Substitutions in a minibinder against MazF

The target was the MazE/toxin transcriptional modulator MazF from Cyanobacterium aponinum.

Target sequence: MSDFDVFPRQGEIYLCRASKQSGDTKKRPVVVVSLDVRNQYSSTVLVVPFSSFIEGIENNPCRVLVKKGEGGLMVDSVAMADLITNIKKNYLESSVYGVISQSYLTKIQRAISLSMGVFL

Starting binder sequence: NIKRFAKRKGGIDVRIKVEKKDGETNVQLETKKNVIAIPFDRLLSEEETKKVVEELIKLIVKKDLEQ

The two are predicted to dock like this:
Amino acid sequence: MSDFDVFPRQGEIYLCRASKQSGDTKKRPVVVVSLDVRNQYSSTVLVVPFSSFIEGIENNPCRVLVKKGEGGLMVDSVAMADLITNIKKNYLESSVYGVISQSYLTKIQRAISLSMGVFL
Amino acid sequence: NIKRFAKRKGGIDVRIKVEKKDGETNVQLETKKNVIAIPFDRLLSEEETKKVVEELIKLIVKKDLEQ
Repeated sequence: MSDFDVFPRQGEIYLCRASKQSGDTKKRPVVVVSLDVRNQYSSTVLVVPFSSFIEGIENNPCRVLVKKGEGGLMVDSVAMADLITNIKKNYLESSVYGVISQSYLTKIQRAISLSMGVFL
Repeated sequence: NIKRFAKRKGGIDVRIKVEKKDGETNVQLETKKNVIAIPFDRLLSEEETKKVVEELIKLIVKKDLEQ
């Protein structure tokens, strides 16, 4: 494996610096949803953040419940697909936190589309 | 700078457009069934562009065959 294979991959979870918009100083888990070819060659990646606040999720199809243990997550967590954001790769911790299943990645991809009014 | 060319893979014709402007690279692939368009926030080298195009051809052909 060459040195050029060291980049965030789609489906990987990383702890990420808090965004300026949140004002939160804690690191948050995010899942990389952008294509590997983009992740490799751009300075940024697209991510979906997780929250441990799971109340009311059943009525929000843009939010995906990801069970504890999936991708190494320590508690049931909500992938907030409607909060997809573009961040610089250096905001991600250098070590991968975990990898979600393809099943969950697909659910998150569908939730992203729904948040933009595209029904798949 | 815009470059357009075509490749055929798996019986599928793929049209490719690579545009480099304003410090960015935009790569678009199109078949009869699908379009993939990926922006990159830097100018890609010729070698990097070739690798990107090769990976995207695999993706769009796979998508076409699934339909």

All structures and binding effects described here were predicted by computation, not measured.

The first step put tyrosine in place of the binder's Phe40, arginine in place of Leu44 and proline in place of Glu55, and gave a poorer predicted binder. Phe40, on a strand, had packed against the target's Arg38 and Tyr41, while the binder's loop residue Leu44 and helical Glu55 only grazed target Tyr41 and Val37, respectively. The variant could not be placed reliably, and no single substitution could be blamed.

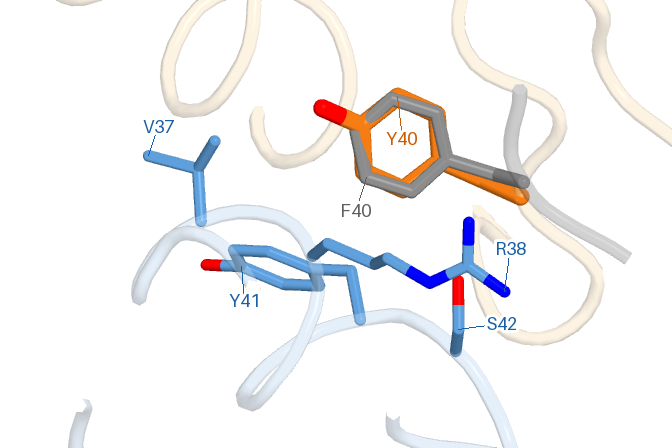
Tyrosine in place of binder Phe40 near target Val37, Arg38, Tyr41 and Ser42, with the old side chain gray, the new one orange and target residues blue. Only one of the repeated predictions is pictured each time, with dashes for its possible hydrogen bonds; the text counts only contacts that most of the models share.

Aspartate in place of the binder's Ile38, tyrosine in place of Asp41 and isoleucine in place of Val52 together scored far below the starting design. Ile38 had rested on target Arg38, and Val52 on target Val37 and Tyr41. Asp41, in a loop, had packed against target Ser42 and Ser43, hydrogen bonding to both the side chain and backbone of Ser43. With three contact points altered at once, the model found no dependable arrangement.

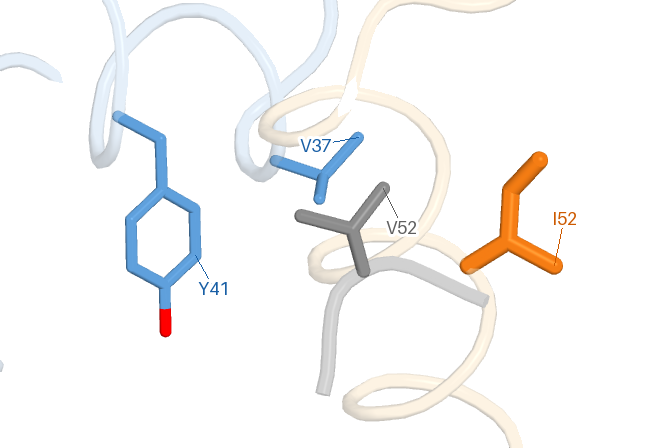
Isoleucine in place of binder Val52, with the variant laid onto the earlier design's pose beside target Val37 and Tyr41.

Leucine in place of Val52 alone made the binder less likely to bind, by the model. The valine had reached from the helix to target Val37 and Tyr41, whereas the variant's position was uncertain. Leucine is also hydrophobic, so its greater length may have been the difficulty.

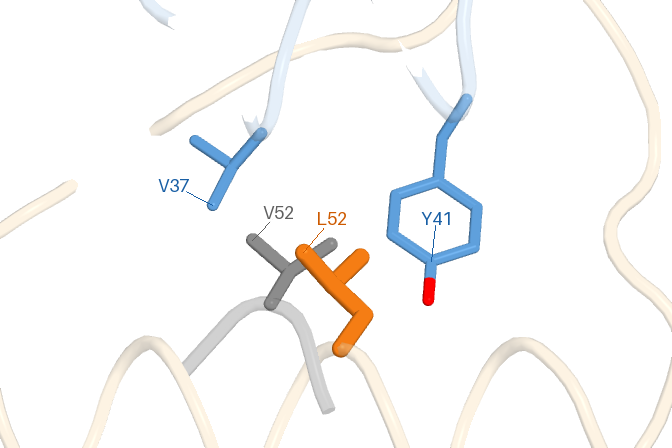
Leucine in place of binder Val52, beside target Val37 and Tyr41.

With leucine in place of Asp41, the design was a poorer predicted binder and had no well-defined pose. Leucine resembles aspartate in outline, but its side chain cannot hydrogen bond to target Ser43, a likely reason for the drop.

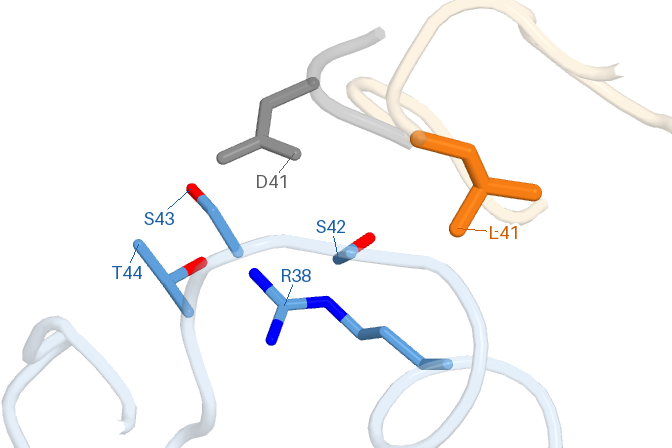
Leucine in place of binder Asp41, with the variant laid onto the earlier design's pose near target Arg38, Ser42, Ser43 and Thr44.

Asparagine in place of Asp41 scored below the starting design, again without a trustworthy pose. An amide keeps the size and polarity but loses the charge and trades one acceptor oxygen for a donor. This suggested that target Ser43 favored the carboxylate itself.

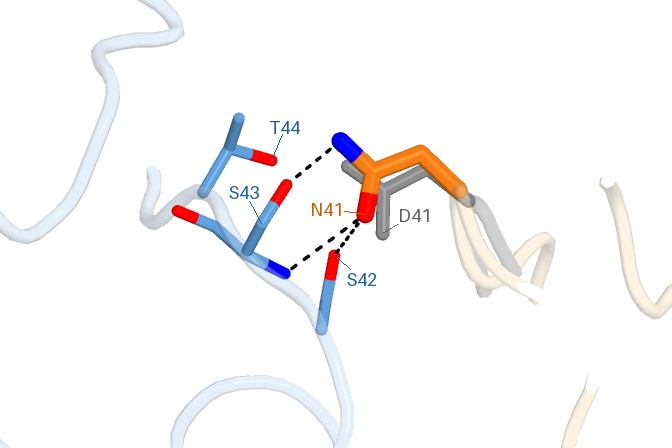
Asparagine in place of binder Asp41, near target Ser42, Ser43 and Thr44.

Histidine in place of Lys51, on the binder's helix, gave a better predicted binder and became the running best. The lysine had only brushed target Tyr41, whereas the histidine packed against it and formed a hydrogen bond. A compact polar ring plausibly suited the tyrosine better than a long, flexible chain did. Meanwhile target Val37 gained a contact with the binder's Glu55 and lost one with Val52.

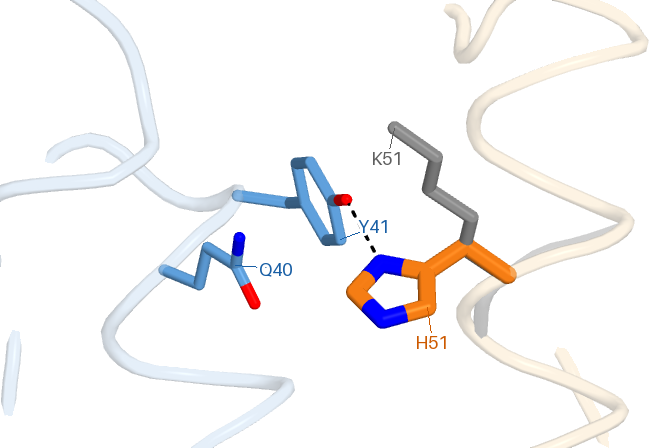
Histidine in place of binder Lys51, near target Gln40 and Tyr41.

Glutamate in place of the binder's Gln28 scored level with the running best and was not kept. Neither side chain at this strand position made lasting contact with the target, so the added charge presumably had little to act on.

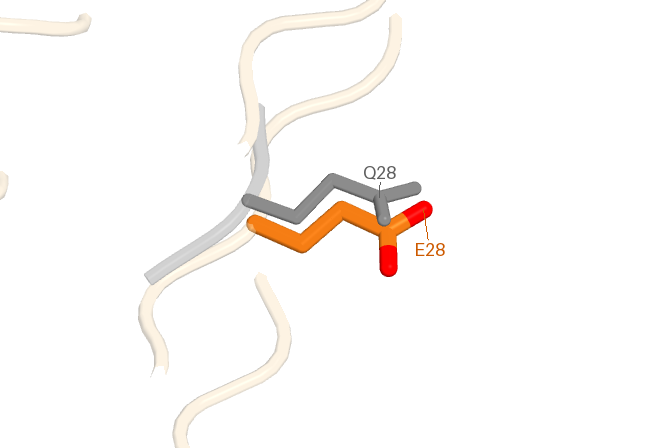
Glutamate in place of binder Gln28, with no target residue close enough to be drawn.

The next step combined tryptophan in place of the binder's Pro39, serine in place of Phe40 and serine in place of Asp41, and the result was much less likely to bind, by the model. Pro39 had merely skimmed target Arg38 and Ser42, but Phe40 had covered target Val37, Arg38 and Tyr41, and Asp41 had held target Ser43. No reliable complex emerged. Removing both the ring and the carboxylate was a plausible cause, though their effects could not be separated from the tryptophan's.

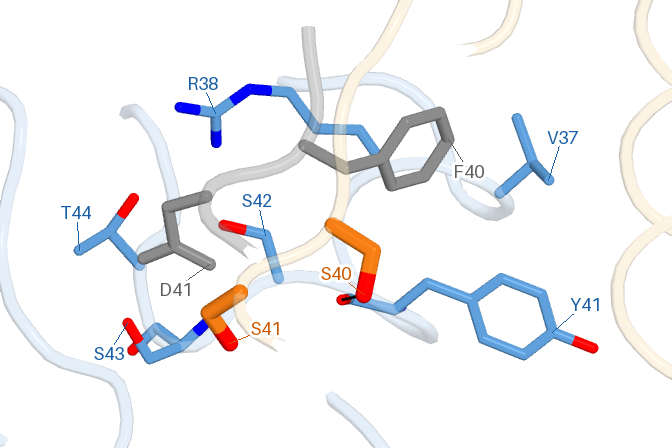
Serines in place of binder Phe40 and Asp41, near target Val37, Arg38, Tyr41, Ser42, Ser43 and Thr44.

Glutamate in place of the binder's Ile38 left predicted binding essentially unchanged and was set aside. The isoleucine had packed on target Arg38, while the glutamate leaned on target Leu35 instead. Despite the opposite charges, no salt bridge to the arginine appeared.

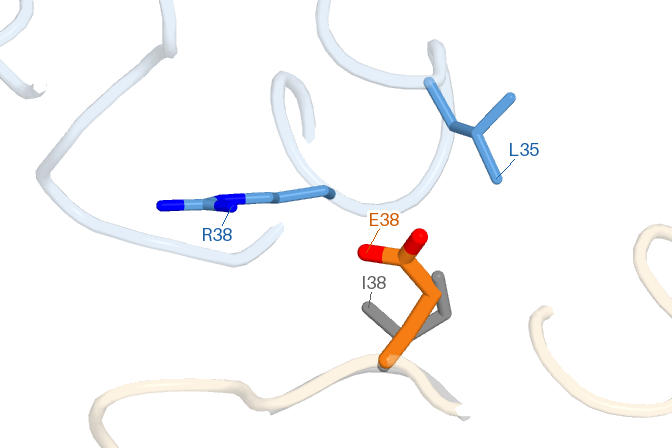
Glutamate in place of binder Ile38, near target Leu35 and Arg38.

Proline in place of Glu55, this time alone, made a much poorer predicted binder. The glutamate had lain against target Val37, and the variant could not be positioned with confidence. Proline lacks the backbone NH that a helix needs, so it probably distorted the segment carrying several of the binder's contacts.

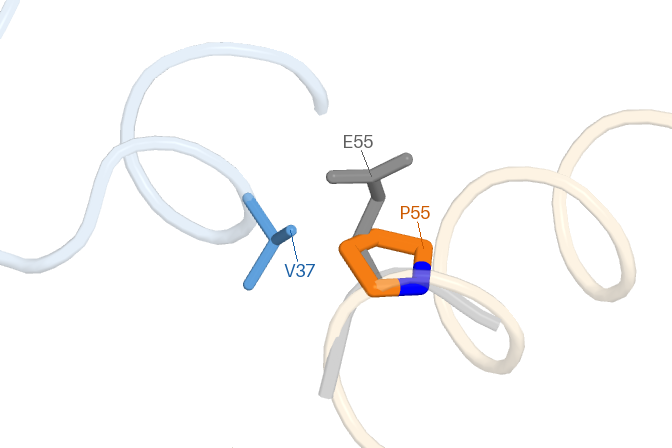
Proline in place of binder Glu55, beside target Val37.

Tyrosine in place of Asp41, also on its own, scored below the running best and left the pose unresolved. The bulky ring presumably could not reproduce the short carboxylate's hydrogen bonds to target Ser43, in keeping with the leucine and asparagine results.

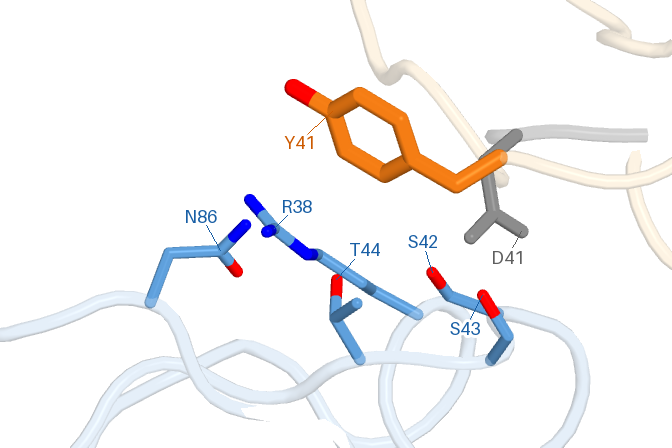
Tyrosine in place of binder Asp41, near target Arg38, Ser42, Ser43, Thr44 and Asn86.

With isoleucine in place of Glu48, on the helix, the binder was less likely to bind, by the model. The glutamate had packed on target Tyr41, and the isoleucine reached target Phe4 as well, but the binder's His51 lost its hydrogen bond to Tyr41. That loss may have outweighed the extra hydrophobic contact.

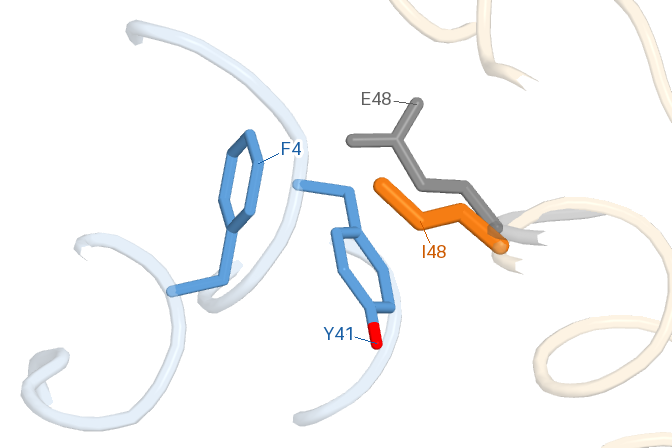
Isoleucine in place of binder Glu48, beside target Phe4 and Tyr41.

Methionine in place of Glu48 scored above the running best and was carried forward. Like isoleucine, it packed on target Phe4 and Tyr41, but here the His51 hydrogen bond survived, although the binder's Arg42 lost one to the backbone of Tyr41. A flexible, unbranched side chain may have fitted against the two rings without disturbing the histidine.

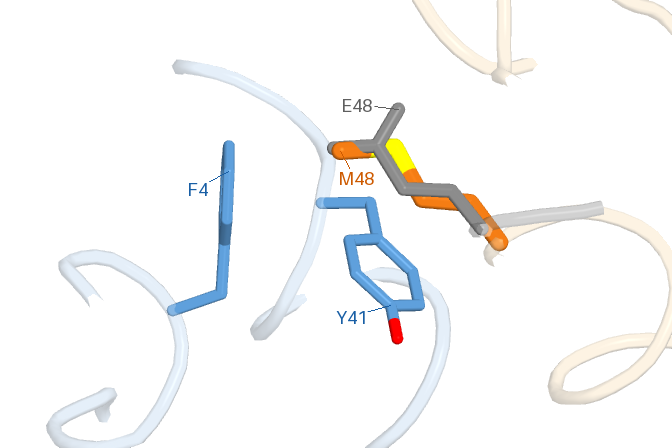
Methionine in place of binder Glu48, beside target Phe4 and Tyr41.

Valine in place of the binder's Ile38 produced a better predicted binder, which became the running best. The smaller side chain still packed on target Arg38, and the binder's Asp41 gained a backbone hydrogen bond to target Ser42. The binder's His51 stopped packing on target Tyr41 but kept its hydrogen bond, and Leu59 lost its packing on target Leu35. Removing a methyl group perhaps let the strand and adjoining loop settle more favorably.

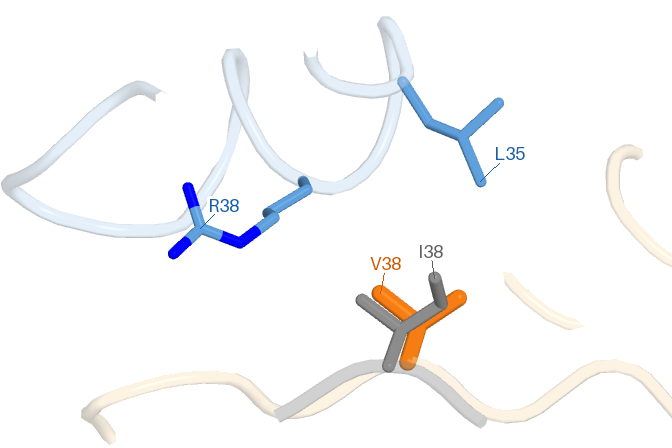
Valine in place of binder Ile38, near target Leu35 and Arg38.

Phenylalanine in place of His51 left the design far less likely to bind, by the model. The new ring packed on target Tyr41 but could not hydrogen bond to it, and the binder's Phe40 lost its contact with target Arg38. The histidine's value therefore seemed to lie in its hydrogen bond more than in its aromatic character.

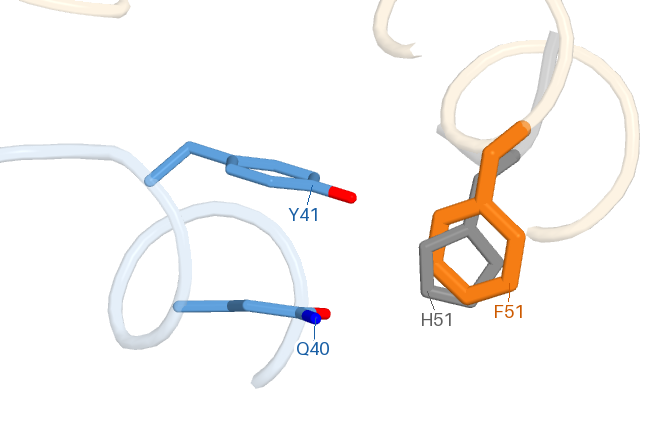
Phenylalanine in place of binder His51, near target Gln40 and Tyr41.

A variant with phenylalanine in place of the binder's Ile36 scored below the running best. From its strand, the isoleucine had just reached target Leu35, and the larger ring made no persistent contact at all. So faint a lost contact did not clearly explain the drop.

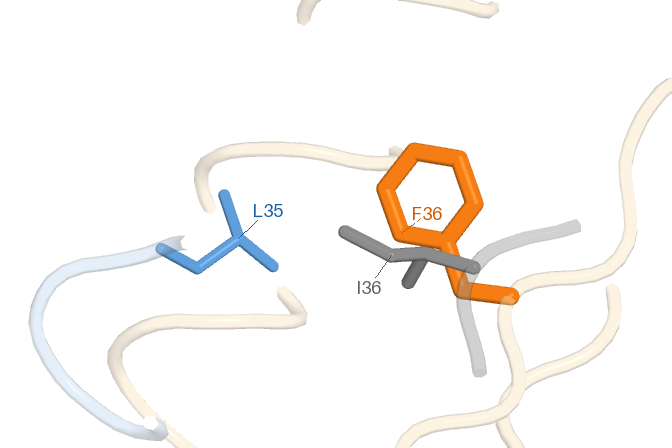
Phenylalanine in place of binder Ile36, near target Leu35.

Glutamate in place of the binder's Gln28, leucine in place of Pro39 and isoleucine in place of Leu59 together gave a better predicted binder and were kept. Position 28 stayed clear of the target, position 39 still only grazed target Arg38 and Ser42, and helical position 59 still only grazed target Leu35. The contacts did not account for the gain. The glutamate had been neutral alone in an earlier design, but no one substitution could be credited.

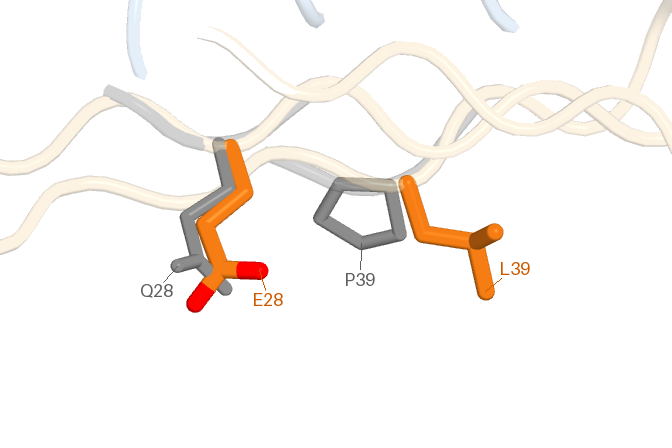
Leucine in place of binder Pro39 and glutamate in place of Gln28, with no target residue close enough to be drawn.

That design was the best overall, carrying Glu28, Val38, Leu39, Met48, His51 and Ile59. It was a far better predicted binder than the starting design, with a confidently modelled interface.

Final binder sequence: NIKRFAKRKGGIDVRIKVEKKDGETNVELETKKNVIAVLFDRLLSEEMTKHVVEELIKIIVKKDLEQ

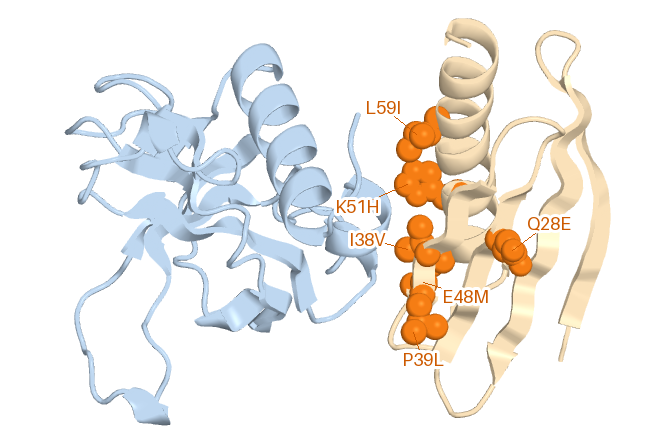
The whole final complex, with the target pale blue, the binder pale orange and the side chains that differ from the start shown as orange spheres.

The predictions favored a binder built around the target's helical Val37, Arg38 and Tyr41 and the loop residues Ser42 and Ser43 just beyond. Target Tyr41 was the hub, with the binder's Phe40, Arg42, Leu44, Met48 and Val52 packed around it and His51 supplying a hydrogen bond. The model preferred a flexible hydrophobic side chain at binder position 48, reaching target Phe4, and a hydrogen-bonding ring at 51. It favored aspartate at binder position 41 for the two serines and a small branched valine at 38 against target Arg38. The binder's Phe40, never changed alone, spanned all three helical residues, while Glu55 and Leu56 covered target Val37. On the binder, the predictions argued against replacing Asp41, even with asparagine, and against proline at helical position 55, leucine at 52, isoleucine at 48 and phenylalanine at 36 or 51. Added hydrophobic contact did not pay off when it came at the cost of the histidine's hydrogen bond to target Tyr41.